# A nanobody against a T9SS type A sorting domain

A site built from exposed strands poses a double problem: a binder must cover apolar side chains while leaving no buried polar group without a partner. The target here is a T9SS type A sorting domain-containing protein from a Marinimicrobia bacterium, and the binder is a nanobody. All structures and binding effects described are computed, and none has been measured.

Target sequence: MSDVDCHGQETRHDTIVVKSFPNKILKVMSNPLNPKTRLELFLDGNHQVSLDVFDLLGRWSSSIIKVPLPSGKHIVPFNSKTLPSGLYFLVLKLDGQIAVTEKITLLK

Starting nanobody: QVQLQESGGGLVQAGGSLRLSCVASGRSFIGSSDVWFRQAPGKERKFVAAIANEYIAYAESVKGRFTISRDNAKNTVHLQMNSLKPEDTAVYYCHSYDLRTREDYWGKGTQVTVSS

The two are predicted to dock like this:
């Protein structure tokens, strides 16, 4: 389980140490997924939310949602059927800013 | 040349119902994140409801009264508005974000007025 090294991606903009927080904003319910999972979002306020998938080279692969959401818990289904098996980054942005990057494994 | 056109607004008494439609031309709603917003006079535009594939979300103030849906055969997103209140009076806007091309589009809005 990778966590605090920011997997290199989070620190590209600033040289900071990113710690995991007690209240996770994004939980991937099944990882690896084959080909479906549920994504739990926990929002502390109203945000413009985007969820996107990138390959290991950082190239955009697909978008899951882009919607404004109120505070609270949200359950977002994700089906990776159109993506090849492998490792990907799931990126959550709030108001245009990366809030979470999770490595996910797709099985077929 | 993508255009979104809202319809179905109007004047209705409190407790009544209206059904808003947003029709797309020049593109399909398949594979989009589609959102209804509303803007009351002198206020900021506010989120009402969203649909993206199987995901649906509502603003708390409309839960249980409004239903968002998508009709792919007619390339239309609907907002069924029941048990209307004067507080629902606003211009309602349709917004679509294409999840594949990452382009977004806005309609011009439709007025909903709820009288007591």
């Amino acid at each position: 389980m990778s966590d605090v090294d920011c997997h290199g991606q989070e620190t590209r903009h600033d040289t900071i140490v990113v710690k995991s927080f007690p209240n996770k904003i994004l939980k991937v319910m099944s990882n690896p997924l084959n080909p479906k999972t549920r994504l739990e979002l926990f929002l502390d306020g109203n945000h413009q939310v985007s969820l996107d998938v990138f390959d290991l080279l950082g190239r955009w692969s697909s978008s899951i949602i882009k919607v404004p959401l109120p505070s609270g818990k949200h359950i977002v289904p994700f089906n990776s059927k159109t993506l090849p098996s492998g490792l990907y980054f799931l990126v959550l942005k709030l108001d245009g800013q990366i809030a979470v990057t999770e490595k996910i494994t797709l099985l077929k | 040349q993508v255009q979104l056109q809202e319809s179905g607004g109007g004047l209705v008494q409190a407790g009544g119902s209206l059904r808003l439609s947003c029709v797309a031309s020049g593109r399909s709603f398949i594979g989009s994140s589609d959102v209804w917003f509303r803007q009351a006079p002198g206020k900021e535009r506010k989120f009402v409801a969203a649909i993206a594939n199987e995901y649906i979300a509502y603003a708390e103030s409309v839960k249980g009264r409004f239903t968002i849906s998508r009709d792919n055969a007619k390339n239309t997103v609907h907002l069924q508005m029941n048990s209307l209140k004067p507080e629902d009076t606003a211009v309602y806007y349709c917004h679509s974000y294409d999840l594949r091309t990452r382009e977004d589009y806005w309609g011009k809005g439709t007025q909903v007025t709820v009288s007591s």

Numbering is sequential along each chain and follows no antibody scheme. The starting design, the first lead, lies against the target's strand residues Ser63 to Leu69 and Ile75 to Pro77, and reaches its loop residues Trp60 and Pro70. Every mutation is made in the nanobody, and each step is compared with the current lead.

Step 1. With isoleucine in place of Ala50 in CDR2 and threonine in place of Tyr97 in CDR3, the design ranks far worse. In the lead, Ala50 rests against target Val67 and Tyr97 against target Lys66, but the variant has no reliable pose. Crowding at position 50 or loss of the ring at 97 could be responsible.

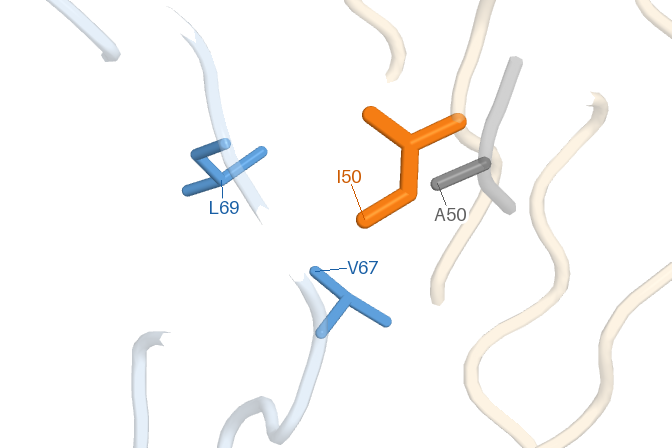
Isoleucine in place of Ala50 near target Val67 and Leu69, with the old side chain gray, the new one orange and target residues blue. In every panel, a dashed line is a polar contact in that particular model; the text goes by what most predictions agree on, which may be fewer bonds.

Step 2. Threonine in place of Ser33, in CDR1, lowers predicted affinity. Serine hydrogen-bonds to the backbone of target Lys66. Threonine still touches Lys66 and reaches target Val67, but the hydrogen bond disappears, as does the contact of binder Ala50 with Val67. The added methyl probably prevents the close approach that the hydroxyl needs.

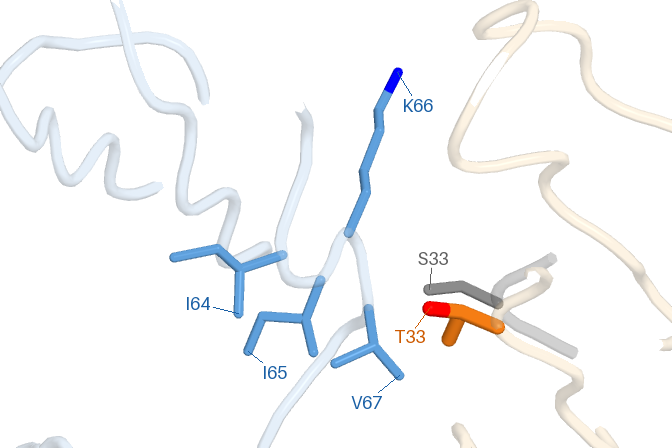
Threonine in place of Ser33, beside target Lys66 and Val67.

Step 3. Aspartate in place of Ser33, together with asparagine in place of Tyr97, ranks far worse. Both original residues lie against target Lys66, and without them no dependable complex is modelled. A carboxylate might seem suited to a lysine, but serine's partner is the backbone, and aspartate cannot donate a hydrogen bond as a hydroxyl can. Either mutation may be at fault.

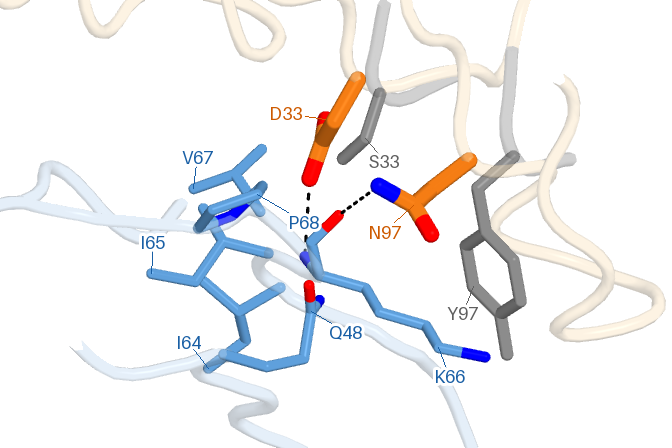
Aspartate in place of Ser33 and asparagine in place of Tyr97, around target Ile65, Lys66 and Val67.

Step 4. Methionine in place of Tyr55, in CDR2, ranks better. Tyrosine covers target Ile65, Leu69, Ile75, Val76 and Pro77 and hydrogen-bonds to target His74, whereas methionine keeps only Ile65, Leu69 and Val76. The gain despite reduced contact suggests that this apolar patch is well served by a side chain with no hydroxyl to accommodate. The Met55 design becomes the current lead.

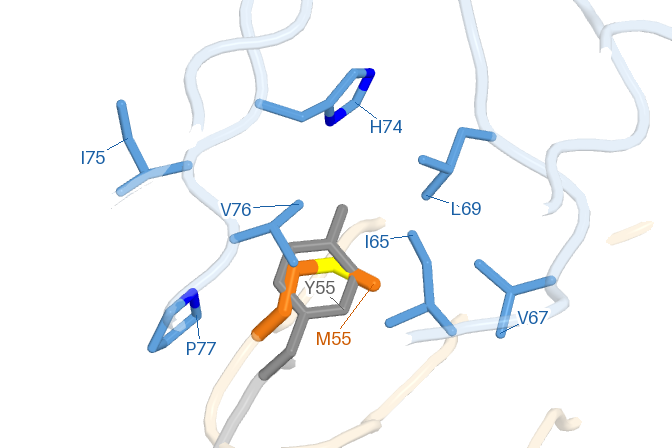
Methionine in place of Tyr55, among target Ile65, Leu69, His74 and Val76.

Step 5. Predicted affinity is lower with phenylalanine in place of Met55 and isoleucine in place of Arg102 in CDR3. The ring keeps methionine's partners and adds target Ile75 and Pro77. Isoleucine, however, gives up the contact that arginine's long side chain makes with target Trp60. Removing arginine may outweigh the broader packing, though the effects are not separated.

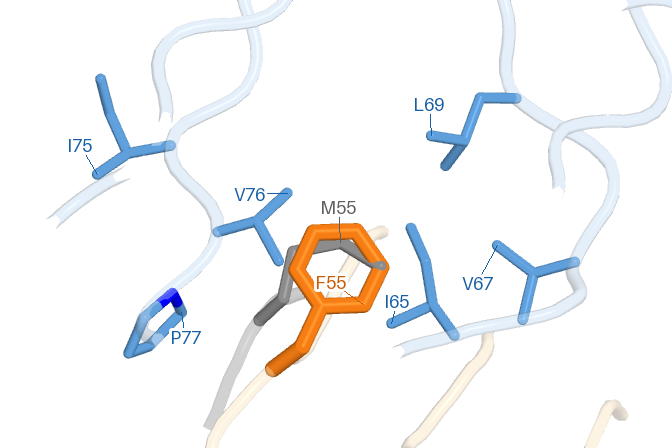
Phenylalanine in place of Met55, with target Ile65, Leu69, Ile75, Val76 and Pro77.

Step 6. Serine in place of Ala57 in CDR2 and phenylalanine in place of Leu99 in CDR3 give a design that ranks worse. Position 57 only grazes target Leu69, Pro70 and His74 in either form, and phenylalanine meets the same target residues as leucine: Ser63, Ile64 and Ile65. Binder Met55 loses target Val76, so the pair may shift the fit slightly.

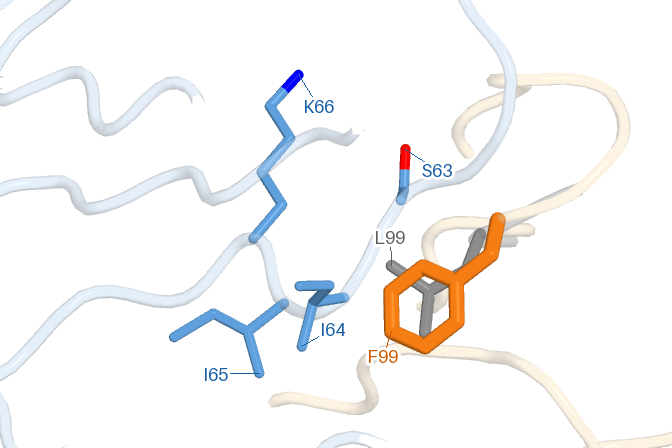
Phenylalanine in place of Leu99, along target Ser63, Ile64 and Ile65.

Step 7. Tyrosine in place of Leu99 and glutamine in place of Arg100, both in CDR3, lower predicted affinity. Tyrosine retains target Ser63 to Ile65, while glutamine loses arginine's faint contact with target Trp60. Farther away, binder Ala50 leaves target Val67 and binder Met55 leaves target Ile65 and Val76. Changes in CDR3 thus appear able to loosen the packing of CDR2.

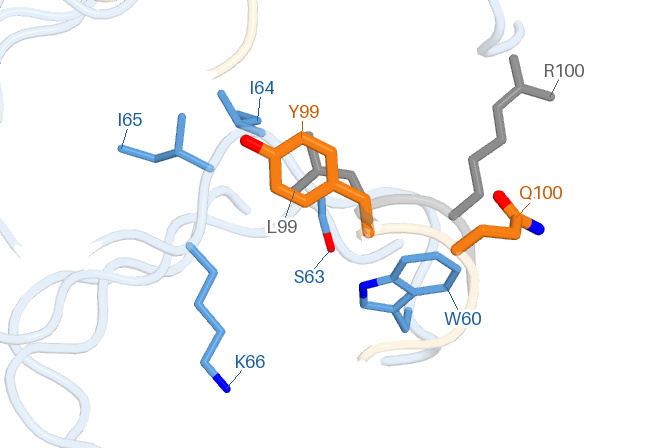
Tyrosine in place of Leu99 and glutamine in place of Arg100, near target Trp60 and Ser63 to Ile65.

Step 8. The design ranks far worse with glutamate in place of Ser33 and valine in place of Ala57. The lead's serine bonds to the backbone of target Lys66 and its alanine sits at the margin of the site, but the variant cannot be placed with confidence. A long, charged side chain plausibly fits badly where a small hydroxyl meets the strand, although valine may contribute.

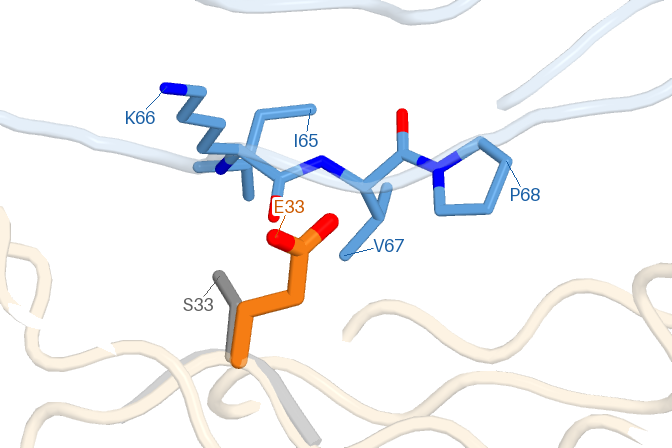
Glutamate in place of Ser33, laid onto the earlier design's pose beside target Lys66 and Val67.

Step 9. Aspartate in place of Ser33, now with histidine in place of Ala57, gives far lower predicted affinity. Again no trustworthy pose emerges. Histidine adds bulk where alanine brushes target Leu69, Pro70 and His74, but the feature shared with steps 3 and 8 is an acid at position 33, which makes the loss of serine's backbone bond the likelier cause.

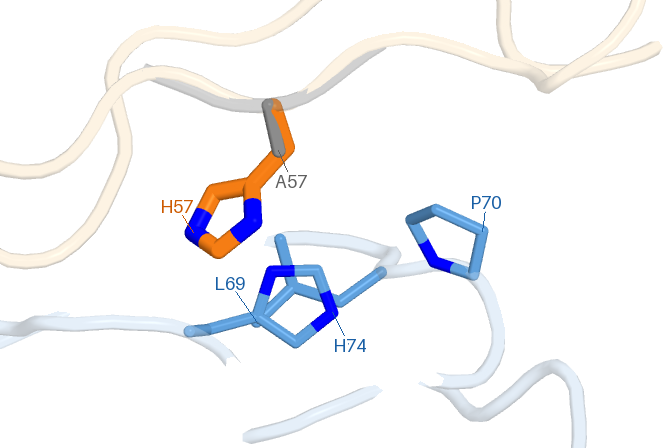
Histidine in place of Ala57, laid onto the earlier design's pose near target Leu69, Pro70 and His74.

Step 10. Phenylalanine in place of Leu99, on its own, ranks worse. Both side chains lie along target Ser63, Ile64 and Ile65, so the contacts do not explain the decline. In this lead, the larger ring finds no new partner.

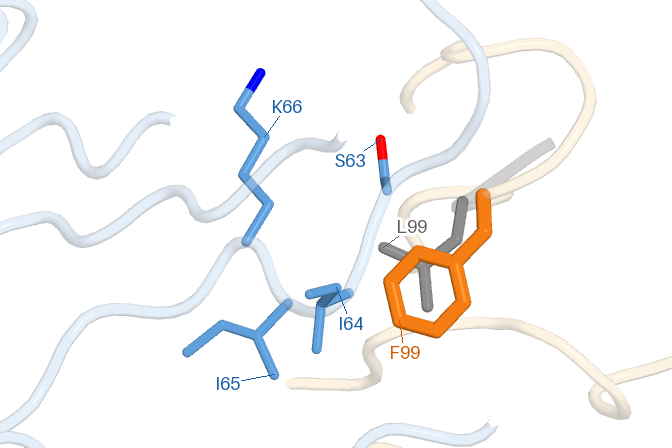
Phenylalanine in place of Leu99, against target Ser63 to Ile65.

Step 11. With phenylalanine in place of Arg102, predicted affinity is far lower. Both residues touch target Trp60, so contact alone does not account for the result. Arginine's charge or flexibility may suit this edge of the interface better than a rigid apolar ring does.

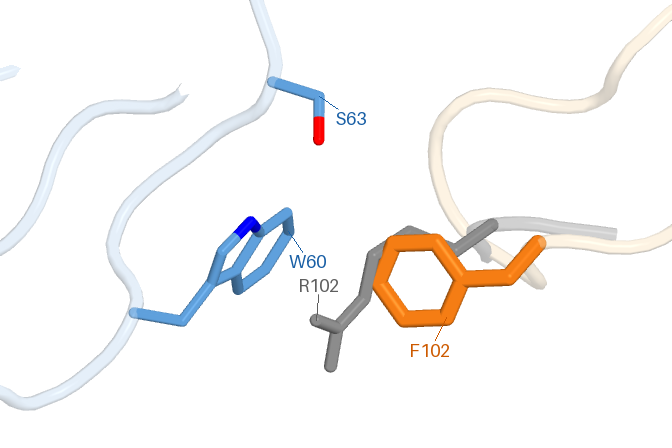
Phenylalanine in place of Arg102, next to target Trp60 and Ser63.

Step 12. Phenylalanine in place of Met55, combined with arginine in place of Glu103 in CDR3, ranks better. The ring keeps target Leu69 and Val76, gains His74 and Ile75, and releases Ile65. Neither residue at position 103 touches the target consistently, so any effect of the charge reversal is presumably indirect. Unlike step 5, this variant retains binder Arg102, but credit cannot be assigned to one mutation. Both pass into the current lead.

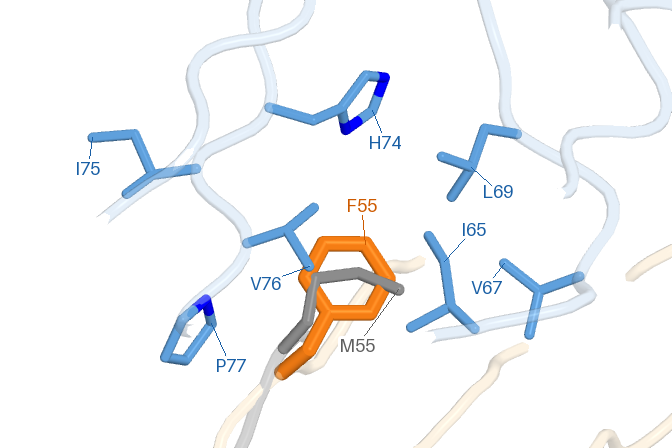
Phenylalanine in place of Met55, beside target Leu69, His74, Ile75 and Val76.

Step 13. Histidine in place of Tyr97 and phenylalanine in place of Leu99 raise predicted affinity. Their partners are unchanged: target Lys66 for position 97, and target Ser63 to Ile65 for position 99. Elsewhere, binder Asn53 gains hydrogen bonds to the backbone of target Ser63 and Ile64, and binder Ala52 meets target Ile65. Binder Val35 loses target Val67, and binder Arg102 draws back from target Trp60. Since Phe99 alone is unfavorable in an earlier lead, the smaller ring at 97 or the mutations of step 12 may let the nanobody settle differently around it. Both mutations are carried forward.

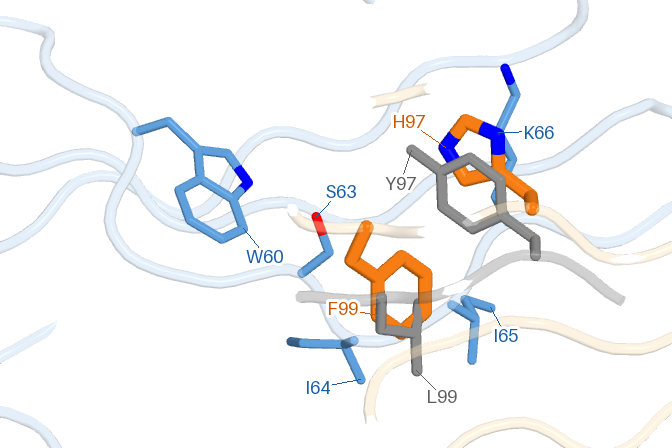
Histidine in place of Tyr97 and phenylalanine in place of Leu99, along target Ser63 to Lys66.

Step 14. A variant with asparagine in place of His97 and tryptophan in place of Arg102 ranks far worse. Asparagine still touches target Lys66, and tryptophan lies against both target Trp60 and Lys66, where arginine only skims Trp60. The added contact does not explain the drop, which agrees with the earlier setbacks on removing the ring at 97 or the arginine at 102.

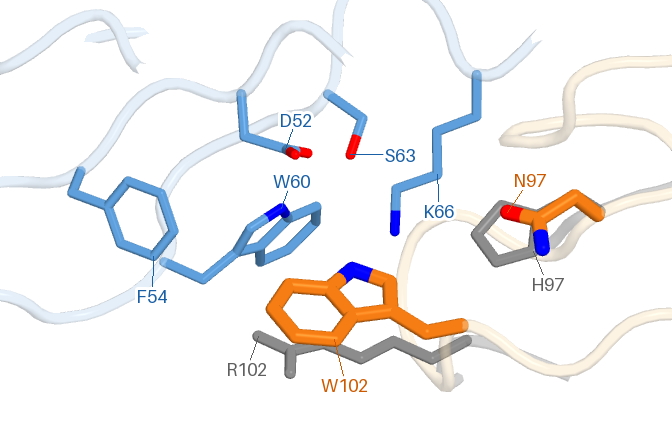
Asparagine in place of His97 and tryptophan in place of Arg102, near target Trp60 and Lys66.

Step 15. Threonine in place of Tyr58 in CDR2, with leucine in place of Phe99, lowers predicted affinity. Position 58 has no persistent target contact either way, and leucine keeps target Ser63 to Ile65. Binder Val35, Phe47 and Arg102 regain target Val67, Pro70 and Trp60, respectively, but the backbone bonds of binder Asn53 and the Ile65 contact of binder Ala52 vanish. This near reversal of step 13 suggests that Phe99 helps sustain the hydrogen-bonded arrangement, although Thr58 may also matter.

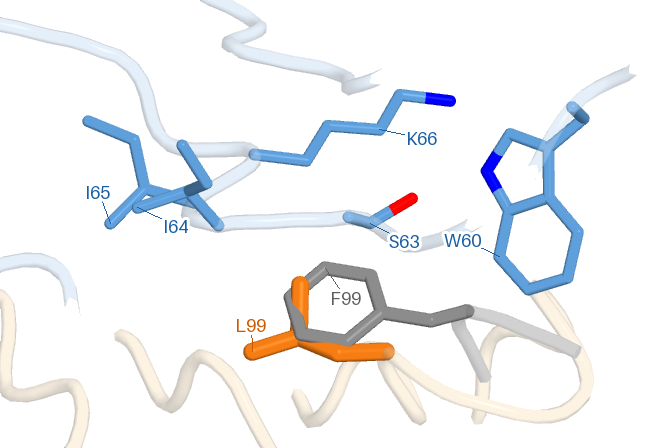
Leucine in place of Phe99, beside target Ser63, Ile64 and Ile65.

Step 16. Tyrosine in place of Phe55 and glutamate in place of His97 leave the design ranking far worse. In the lead, Phe55 spans target Ile65, Val67, Leu69 and Ile75 to Pro77, and His97 lies on target Lys66. The variant has no credible pose. Because the starting design does dock with Tyr55, glutamate is the stronger suspect, despite the nearby lysine.

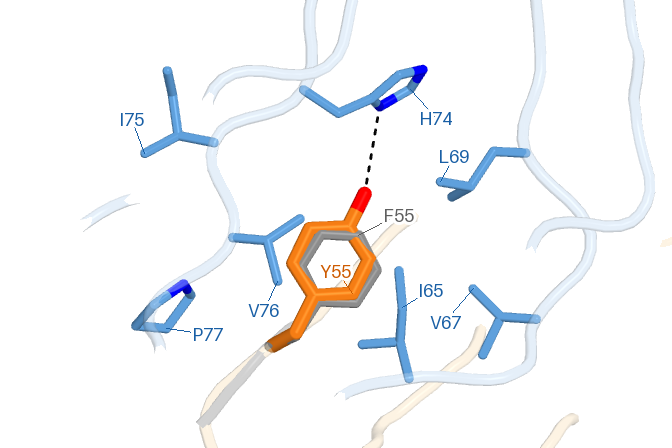
Tyrosine in place of Phe55, over target Ile65, Val67, Leu69 and His74 to Pro77.

The best design overall is that of step 13, carrying Phe55, His97, Phe99 and Arg103. It ranks far better than the start, and its interface is predicted with confidence.

Final nanobody: QVQLQESGGGLVQAGGSLRLSCVASGRSFIGSSDVWFRQAPGKERKFVAAIANEFIAYAESVKGRFTISRDNAKNTVHLQMNSLKPEDTAVYYCHSHDFRTRRDYWGKGTQVTVSS

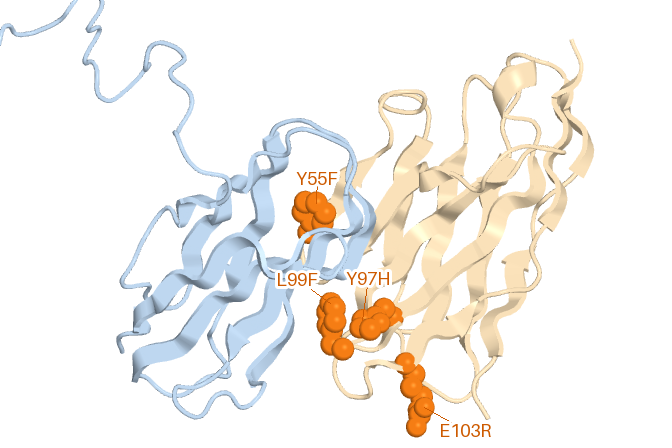
The final complex, with the target pale blue, the nanobody pale orange and the side chains that differ from the start as orange spheres.

For this target, the predictions favor apolar cover combined with hydrogen bonds to the strand backbone. Binder Ser33 supplies a small hydroxyl to the backbone of target Lys66, and binder Asn53 bonds to that of target Ser63 and Ile64. Position 55 favors a large apolar side chain, methionine or phenylalanine, on the patch around target Leu69 and Val76. Position 97 favors a ring against target Lys66, and phenylalanine at 99 is favored along target Ser63 to Ile65 only in the company of His97, Phe55 and Arg103. The nanobody's small Ala50 and Ala52 meet target Val67 and Ile65, while its Val35, Phe37 and Phe47 cover target Pro68.

The predictions disfavor threonine at 33 and apolar or aromatic replacements for Arg102. On the evidence of paired mutations only, they also disfavor acids at 33 or 97, threonine or asparagine at 97, and added bulk at 50 or 57.